The target here is subunit 3 of the actin-related protein 2/3 (Arp2/3) complex from the nematode Panagrolaimus, possibly just one domain of it. The Arp2/3 complex is best known for starting branched actin filaments.

Target sequence: MIYDKKYHSSFNDTDYPSIAQMMSLPFKNFYDVKNTNKDIIDEALGFYQQAMDADTYLIHGDADRTLIYLFLFITECCKCCLYAKDALTAWERLRLLVDEKILPIPGDVGFPFNAYYGRPKNAREKYFLRSYLMQLEQECIERFFMIVYKNTDDPREDWLSFGKQTFLGHHFKLNA

The site is formed by two stretches of the target. One runs from Leu97 to Ile102, with acidic residues at Asp99 and Glu100 and a base at Lys101. The other runs from Asn122 to Glu137 and mixes bases (Arg124, Lys126, Arg130) with Tyr127, Met134 and the acidic Glu137. So it is a charged surface with a few greasy patches.

The binder is a 64-residue helical minibinder, and this is the starting template:

Starting binder: MKKETKEKLIAIAEYMKKHLADYKPLYNKAMGSKLNPQSAKGKLIFKEFLDAVIETLEEMLEAL

Predicted starting complex, target first:
């Protein structure tokens, strides 16, 4: 059964460039006051729990592929923080995730949704894609941490429980 | 394309490939303050940056 909810990116109709059919979107940036609205990271964090509850996800455009990547990454964040004794330990694990864990990107062996993405056409696209995704991940862990821990040592267990889940591809089907 | 121009571009590409460590500080500045160049991710992205530079130079040489 295809389950289509209001958790698709508002950026799907924009003109930002794509690599591997994944849109490269600007961050909300303190240098750009016009960027006071939510960015793609805010969208991913806002939709995450609904997306993880869905049986299927219909891709509406290239920004949705950026959301799906972020959903995969947020699940990795939940895994890192699961069973952490305090907020400091959780933060240190999130830093290690971003700095030390080589996660597959579209086109890599082991990326769970290669069938629904393009791939980098050349070395330049691969460099720009991985660099963009690294920046997304670095921004995401800061906002994730603030949502889940809210300046306490007591995390939101409703978020962290998603860290026990399998790959989205086994639980959450794409229908592009 | 002139042969000497192609030979100069090949030599430039080989020099850059051989001396990439000399460019690492400039690369680190371009990537911003959040990159840890000693981390596994930082090393991978730097390698991919070098691959992209070499590919670009090789394409310029083929166009000559």
């Amino acid at each position: 059964m295809i389950y289509d909810k209001k958790y698709h990116s508002s950026f799907n109709d924009t003109d930002y460039p794509s690599i591997a059919q994944m849109m490269s979107l600007p961050f909300k940036n303190f240098y750009d006051v016009k960027n006071t609205n939510k960015d793609i990271i805010d969208e991913a964090l806002g939709f995450y729990q609904q997306a993880m509850d869905a049986d299927t996800y219909l891709i509406h455009g290239d920004a949705d592929r950026t959301l799906i990547y972020l959903f995969l990454f947020i699940t990795e964040c939940c895994k890192c923080c699961l069973y952490a004794k305090d907020a400091l330990t959780a933060w240190e694990r999130l830093r290690l995730l971003v700095d030390e864990k080589i996660l597959p990107i579209p086109g890599d062996v082991g990326f769970p949704f290669n069938a629904y993405y393009g791939r980098p056409k050349n070395a330049r696209e691969k460099y720009f894609l991985r660099s963009y995704l690294m920046q997304l991940e670095q921004e995401c862990i800061e906002r994730f941490f603030m949502i889940v821990y809210k300046n306490t040592d007591d995390p939101r267990e409703d978020w962290l429980s998603f860290g026990k889940q399998t790959f989205l591809g086994h639980h959450f089907k794409l229908n592009a | 394309m002139k042969k000497e121009t192609k030979e100069k571009l090949i030599a430039i590409a080989e020099y850059m490939k051989k001396h990439l460590a000399d460019y690492k500080p400039l690369y680190n500045k371009a990537m911003g303050s959040k990159l840890n160049p000693q981390s596994a991710k930082g090393k991978l992205i730097f390698k991919e940056f070098l691959d992209a530079v070499i590919e670009t130079l090789e394409e310029m040489l083929e166009a000559l």

Most of its contacts come from helix 3. Binder Leu44, Ile45 and Phe49 supply the greasy middle, Lys41 faces the acidic end of the site, and Glu48, Glu55 and Glu59 pair with target arginines. Everything below, poses and rankings alike, comes from computed structures judged at the interface, not from measurements. Each variant is compared with the template of the moment, which changes only when I say so.

Start with K34N, in the loop before helix 3. K34N vs. the template (predicted binding): a tie. Lys34 makes salt bridges with target Glu139 and Glu142, plus a hydrogen bond from its own backbone to Gln138. Asn34 keeps only a marginal contact with Gln138. Asparagine has no charge to offer those acids, yet the loss costs nothing visible, so these salt bridges probably contribute little. The template stays.

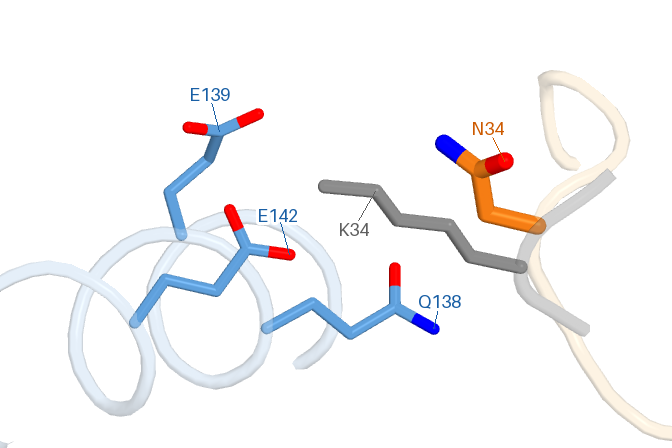
Close-up of K34N with target residues Gln138, Glu139 and Glu142; the old side chain is gray, the new one orange and the target blue. Each close-up shows one of several predicted models, with close polar atoms joined by dashes; some don't hold up in repeat predictions, and the text doesn't count them.

L44Q is a replacement in the middle of helix 3. Next to the template, the L44Q variant is predicted to bind the target far worse. Leu44 sits against target Ile102 and the side chain of Arg130. With Gln44 the model no longer places the binder with any confidence, so there are no new contacts to read. The likely reason is that a polar side chain is a poor swap for a greasy one beside Ile102. The template stays.

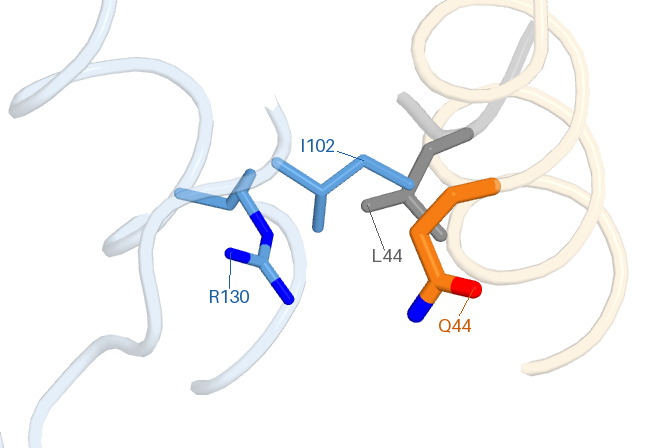
Close-up of L44Q with target residues Ile102 and Arg130.

A40L is at the start of helix 3. Basically, A40L pushes predicted binding downward. Ala40 touches target Glu100 and hydrogen-bonds to it through its backbone. Leu40 loses both and gets only a glancing contact with Ile102. My inference is that the larger side chain doesn't fit well at this spot. The template stays.

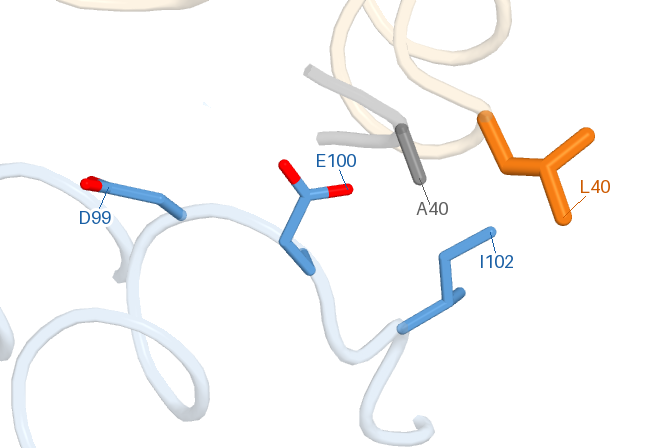
Close-up of A40L with target residues Asp99, Glu100 and Ile102.

K41R+F49Y changes two helix 3 residues at once. It would seem that K41R+F49Y leaves predicted affinity for the target about where it was. Arg41 keeps the salt bridge with target Glu137 and still hydrogen-bonds to the target backbone, now at Leu97, Val98 and Lys101. Tyr49 stays against Tyr127, as Phe49 did. The pose shifts, and contacts made by Lys34 and Glu55 are lost. Both replacements conserve character (positive for positive, aromatic for aromatic), which fits the tie, but the pair can't tell us what each does alone. The template stays.

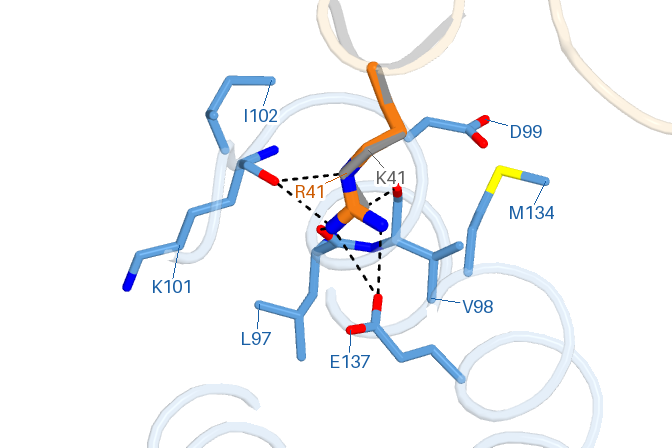
Close-up of K41R with target residues Leu97, Val98, Asp99, Lys101, Ile102, Met134 and Glu137.

F49L tests that aromatic position by itself. For the binder in complex with the target, the F49L variant is predicted to be an affinity-reducing change. Leu49 still touches target Tyr127, so the contact survives in name. The salt bridge from Lys34 to Glu139 also goes, but K34N lost it at no visible cost. The likelier reason is that leucine is smaller and not aromatic, so it makes a poorer partner for a tyrosine. The template stays.

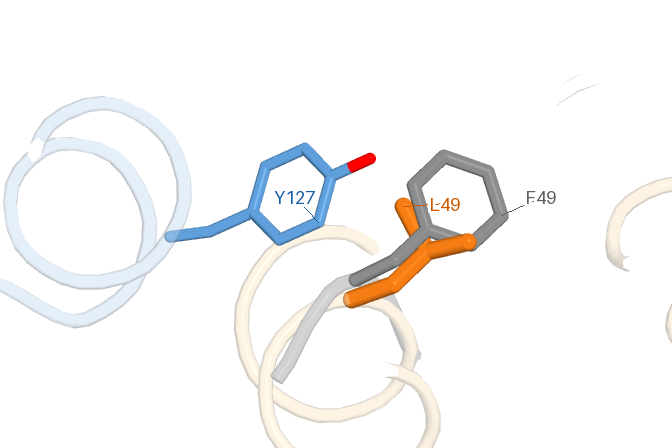
Close-up of F49L with target residue Tyr127.

L44E puts a negative charge where Leu44 was. L44E vs. the template (predicted binding): a large advantage to the template. As with glutamine, the model finds no placement it trusts, so the contacts can't be compared. A nearby Arg130 on the target might seem to invite a glutamate, but it evidently doesn't make up for losing the greasy side chain. The template stays.

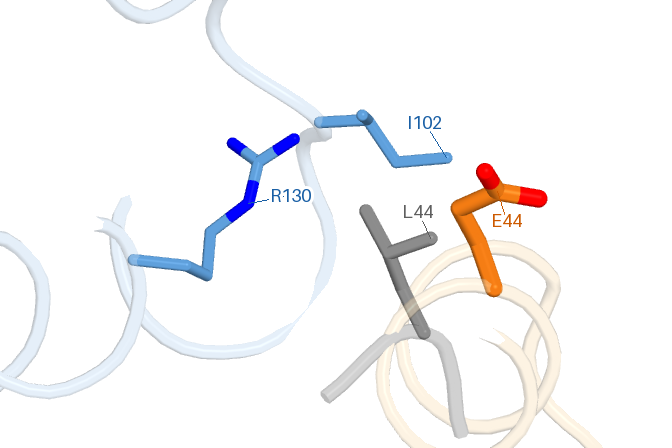
Close-up of L44E with target residues Ile102 and Arg130.

T56Q is further along helix 3. Next to the template, the T56Q variant is predicted to bind the target about equally well. Thr56 hydrogen-bonds to target Arg124, while Gln56 only grazes it, and binder Tyr27 loses its contact with Tyr127. Two small losses and no visible penalty suggest that neither contact matters much here. The template stays.

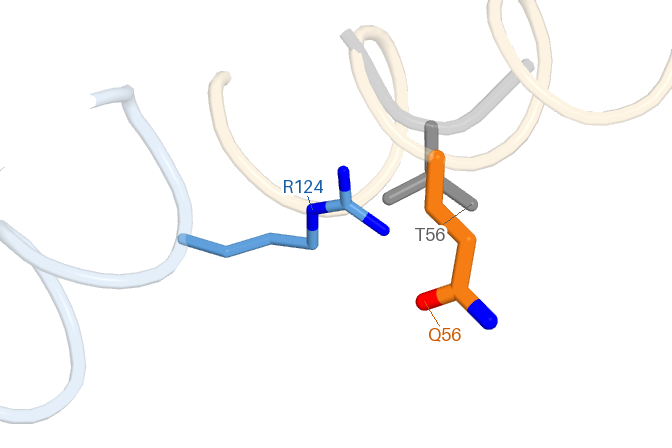
Close-up of T56Q with target residue Arg124.

E59D shortens an acid near the end of the interface. Basically, E59D pushes predicted binding nowhere. Glu59 makes a salt bridge with target Arg124, and Asp59 makes it too. The charge is the same and only the length differs, which fits the tie. The template stays.

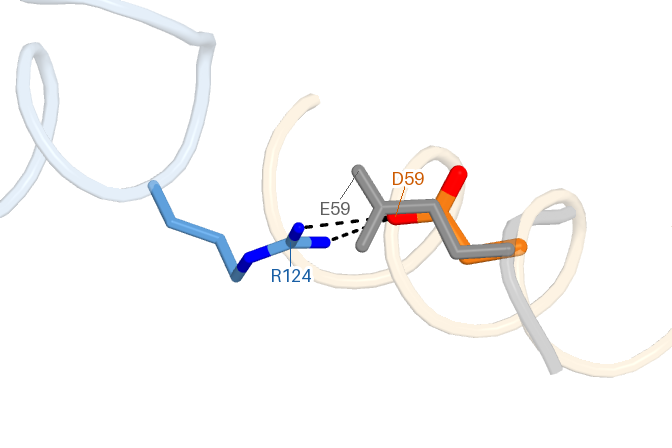
Close-up of E59D with target residue Arg124.

K6I is on helix 1, away from the target. It would seem that K6I leaves predicted affinity for the target higher. Neither Lys6 nor Ile6 has a lasting contact with the target, so any effect must be indirect. Elsewhere, binder Lys41 gains contacts with Val98 and Glu100 and a hydrogen bond to the backbone of Lys101. Lys34, Ser39 and Ala40 each lose a contact. The contacts don't explain how a change at position 6 would cause this. K6I is carried forward into the template.

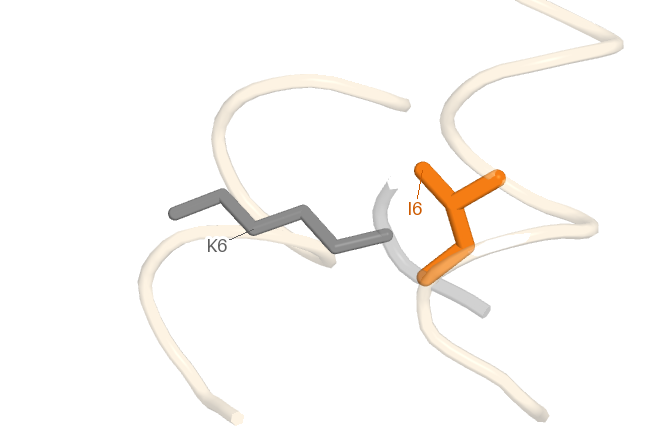
Close-up of K6I, with the old binder laid onto the new pose and no target residue near enough to be drawn.

E55L is on helix 3, facing target Asn122, Ala123 and Arg124. For the binder in complex with the target, the E55L variant is predicted to be an affinity-enhancing change. Glu55 has a salt bridge with Arg124 and hydrogen bonds to the backbone of Ala123 and Arg124. Leu55 gives up all of those and simply lies against the same three residues. The inference is that greasy contact is worth more here than the polar bonds it replaces. E55L joins K6I in the template.

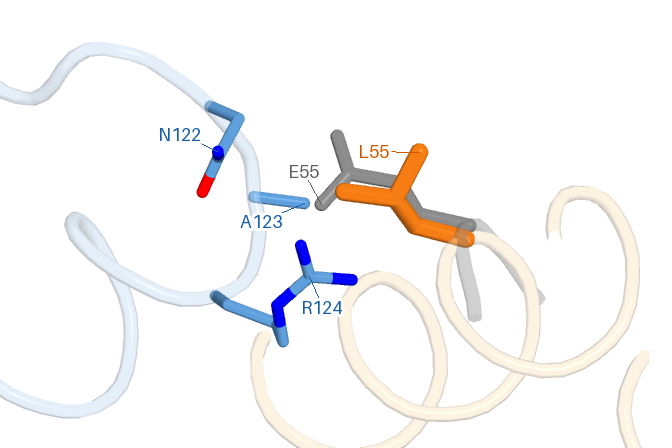
Close-up of E55L with target residues Asn122, Ala123 and Arg124.

K41L removes the charge at position 41. K41L vs. the template (predicted binding): advantage to the template. Lys41 hydrogen-bonds to the backbone of target Val98 and Lys101 and makes a salt bridge with Glu137. Leu41 keeps only contacts with Asp99 and Met134. A greasy side chain can't answer the acids around this spot, which is probably the problem. The template stays.

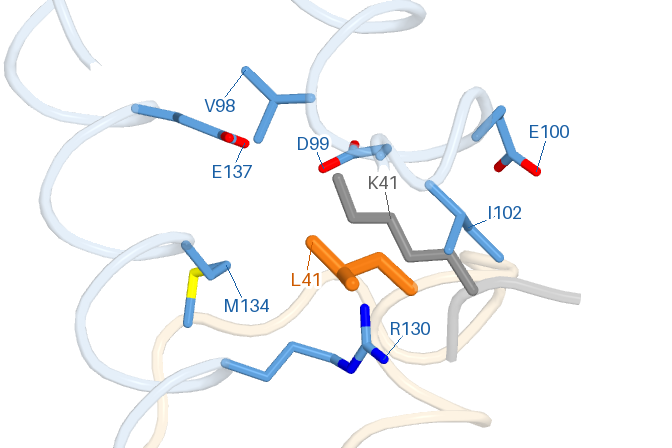
Close-up of K41L with target residues Val98, Asp99, Glu100, Ile102, Arg130, Met134 and Glu137.

Y15E+K34N combines a helix 1 replacement with the loop replacement seen earlier. Next to the template, the Y15E+K34N variant is predicted to bind the target better. Neither position has a lasting target contact before or after; Lys34 had already lost its salt bridges in this template. So the contacts don't explain the gain. K34N alone was a tie on the original template, which hints at Y15E, but the two were never separated on this one. Both are carried forward.

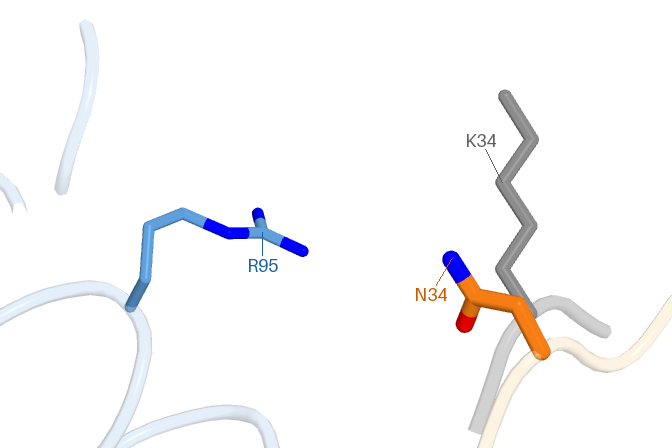
Close-up of K34N with target residue Arg95.

L55E puts the original glutamate back, now in the improved template. Basically, L55E pushes predicted binding sharply downward. Glu55 recovers its salt bridge with Arg124 and its hydrogen bonds to the backbone of Ala123 and Arg124, but loses direct packing against Arg124. Lys41 and Ile45 each lose a contact as well. More polar bonds and a much worse result again suggest that this spot favors a greasy residue. The template stays.

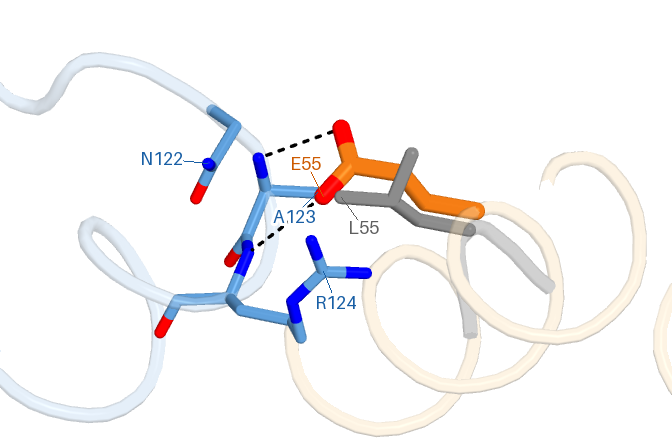
Close-up of L55E with target residues Asn122, Ala123 and Arg124.

A52L enlarges a small helix 3 residue. It would seem that A52L leaves predicted affinity for the target lower. Ala52 touches target Arg124; Leu52 touches Arg124 and Tyr127. Meanwhile Lys41 loses its contact with Lys101, and Glu48 loses its contact with Tyr127. The extra bulk probably displaces better contacts nearby. The template stays.

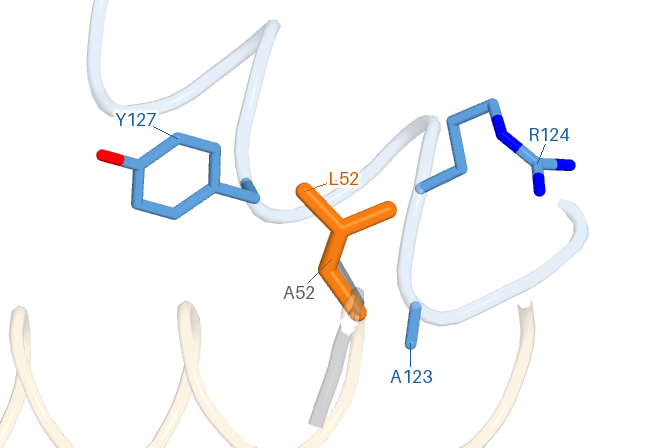
Close-up of A52L with target residues Ala123, Arg124 and Tyr127.

K41Q keeps position 41 polar but uncharged. For the binder in complex with the target, the K41Q variant is predicted to be an affinity-reducing change. Gln41 loses the side-chain hydrogen bonds to the backbone of Val98 and Lys101. It gains a backbone-to-backbone one with Asp99, and Ser39 and Ala40 pick up contacts too. These don't make up the difference, so polarity without the positive charge seems not to be enough. The template stays.

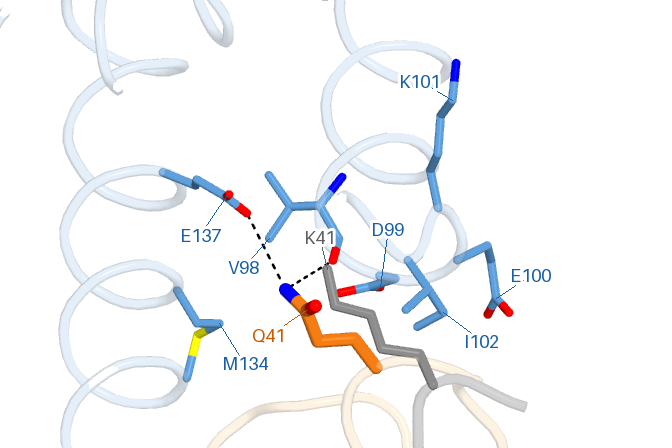
Close-up of K41Q with target residues Val98, Asp99, Glu100, Lys101, Ile102, Met134 and Glu137.

E48R reverses a charge in the middle of helix 3. E48R vs. the template (predicted binding): a large advantage to the template. Glu48 has a salt bridge with target Arg130 and lies against Lys126 and Tyr127. Arg48 finds a new salt bridge with Asp108 but sits close to Arg130, positive beside positive, and Leu44 loses its contact with Arg130. Repulsion in this basic patch is the likely reason. The template stays.

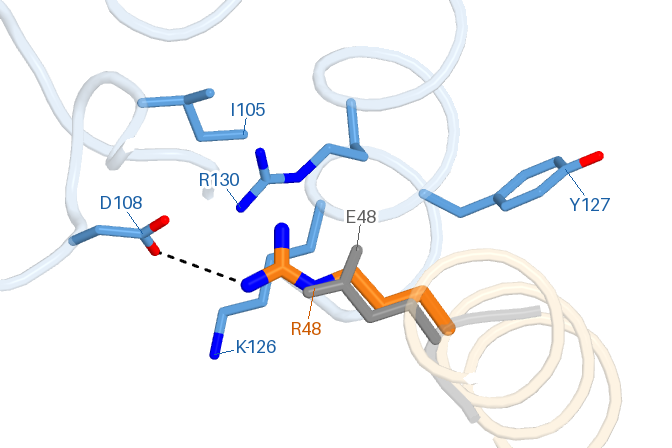
Close-up of E48R with target residues Ile105, Asp108, Lys126, Tyr127 and Arg130.

L55Q tries a neutral polar side chain at position 55. Next to the template, the L55Q variant is predicted to bind the target far worse. Gln55 touches the same three residues as Leu55 and adds hydrogen bonds to the backbone of Ala123 and Arg124. Since no contact is lost here, the likely cost is polarity itself. The template stays.

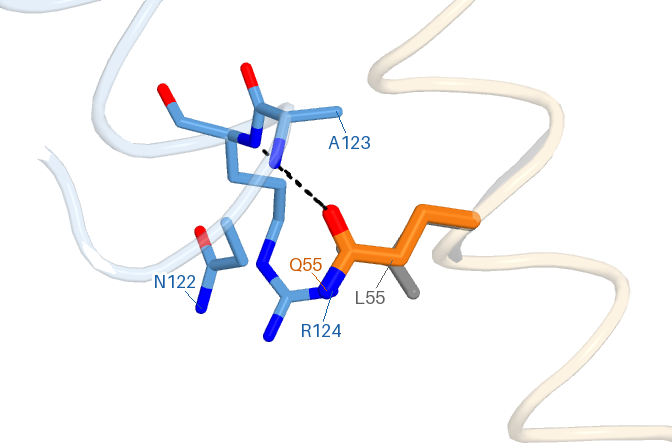
Close-up of L55Q with target residues Asn122, Ala123 and Arg124.

K29E+L55E pairs a helix 2 replacement with the glutamate at 55. Basically, K29E+L55E pushes predicted binding sharply downward. Position 29 has no lasting target contact with either residue. Glu55 regains its salt bridge and hydrogen bonds, while Leu35 and Lys41 each lose a contact. L55E alone gave a similarly large drop, so it could account for this one, and K29E shows no sign of rescuing it. The template stays.

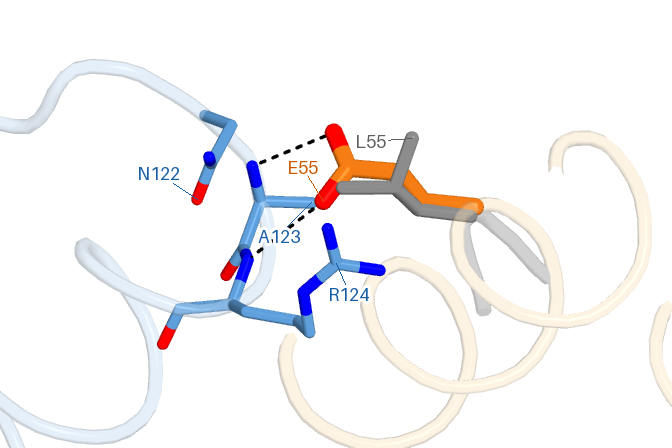
Close-up of L55E with target residues Asn122, Ala123 and Arg124.

That was the last variant, so the overall best is the template carrying K6I, Y15E, K34N and E55L. It is predicted to be far better than the starting binder, with a confidently modelled interface.

Final binder: MKKETIEKLIAIAEEMKKHLADYKPLYNKAMGSNLNPQSAKGKLIFKEFLDAVILTLEEMLEAL

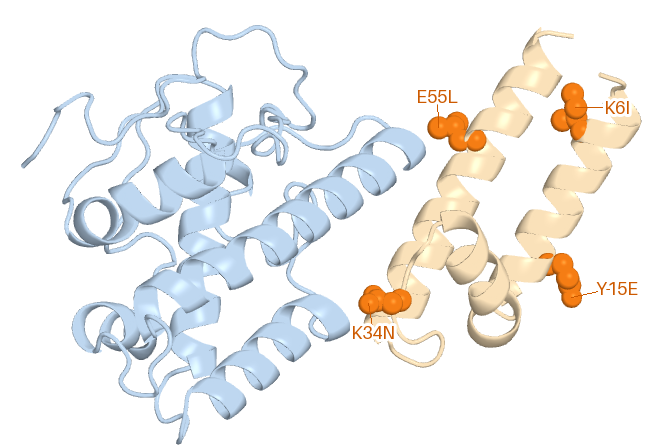
The whole final complex, with the target in pale blue, the binder in pale orange and the side chains that differ from the start as orange spheres.

So what does this target want from a binder? The predictions favor a greasy stripe along helix 3. Keep leucine at 44, against target Ile102 and Arg130, since both polar replacements there fail badly. Keep leucine at 55, beside Asn122, Ala123 and Arg124, where glutamate and glutamine both do far worse even with extra polar bonds. Position 49 wants an aromatic facing Tyr127: phenylalanine beats leucine, and tyrosine looks tolerable, though it was only tried alongside K41R.

Around that stripe, charge has to match. Position 41 favors a positive side chain near the acidic residues; leucine and glutamine both lose ground, while arginine held even in its pair. Position 48 favors a negative one beside Lys126 and Arg130, and arginine is a bad choice. At 59, either acid serves for Arg124. Keep 40 and 52 small, because leucine hurts at both. Positions 34 and 56 look forgiving, at least on the original template.

Finally, don't ignore residues away from the interface. K6I helped without touching the target, and so did Y15E+K34N as a pair, for reasons the contacts don't show. And don't just count polar bonds: at position 55, the side chain that makes fewer of them is the one the predictions prefer.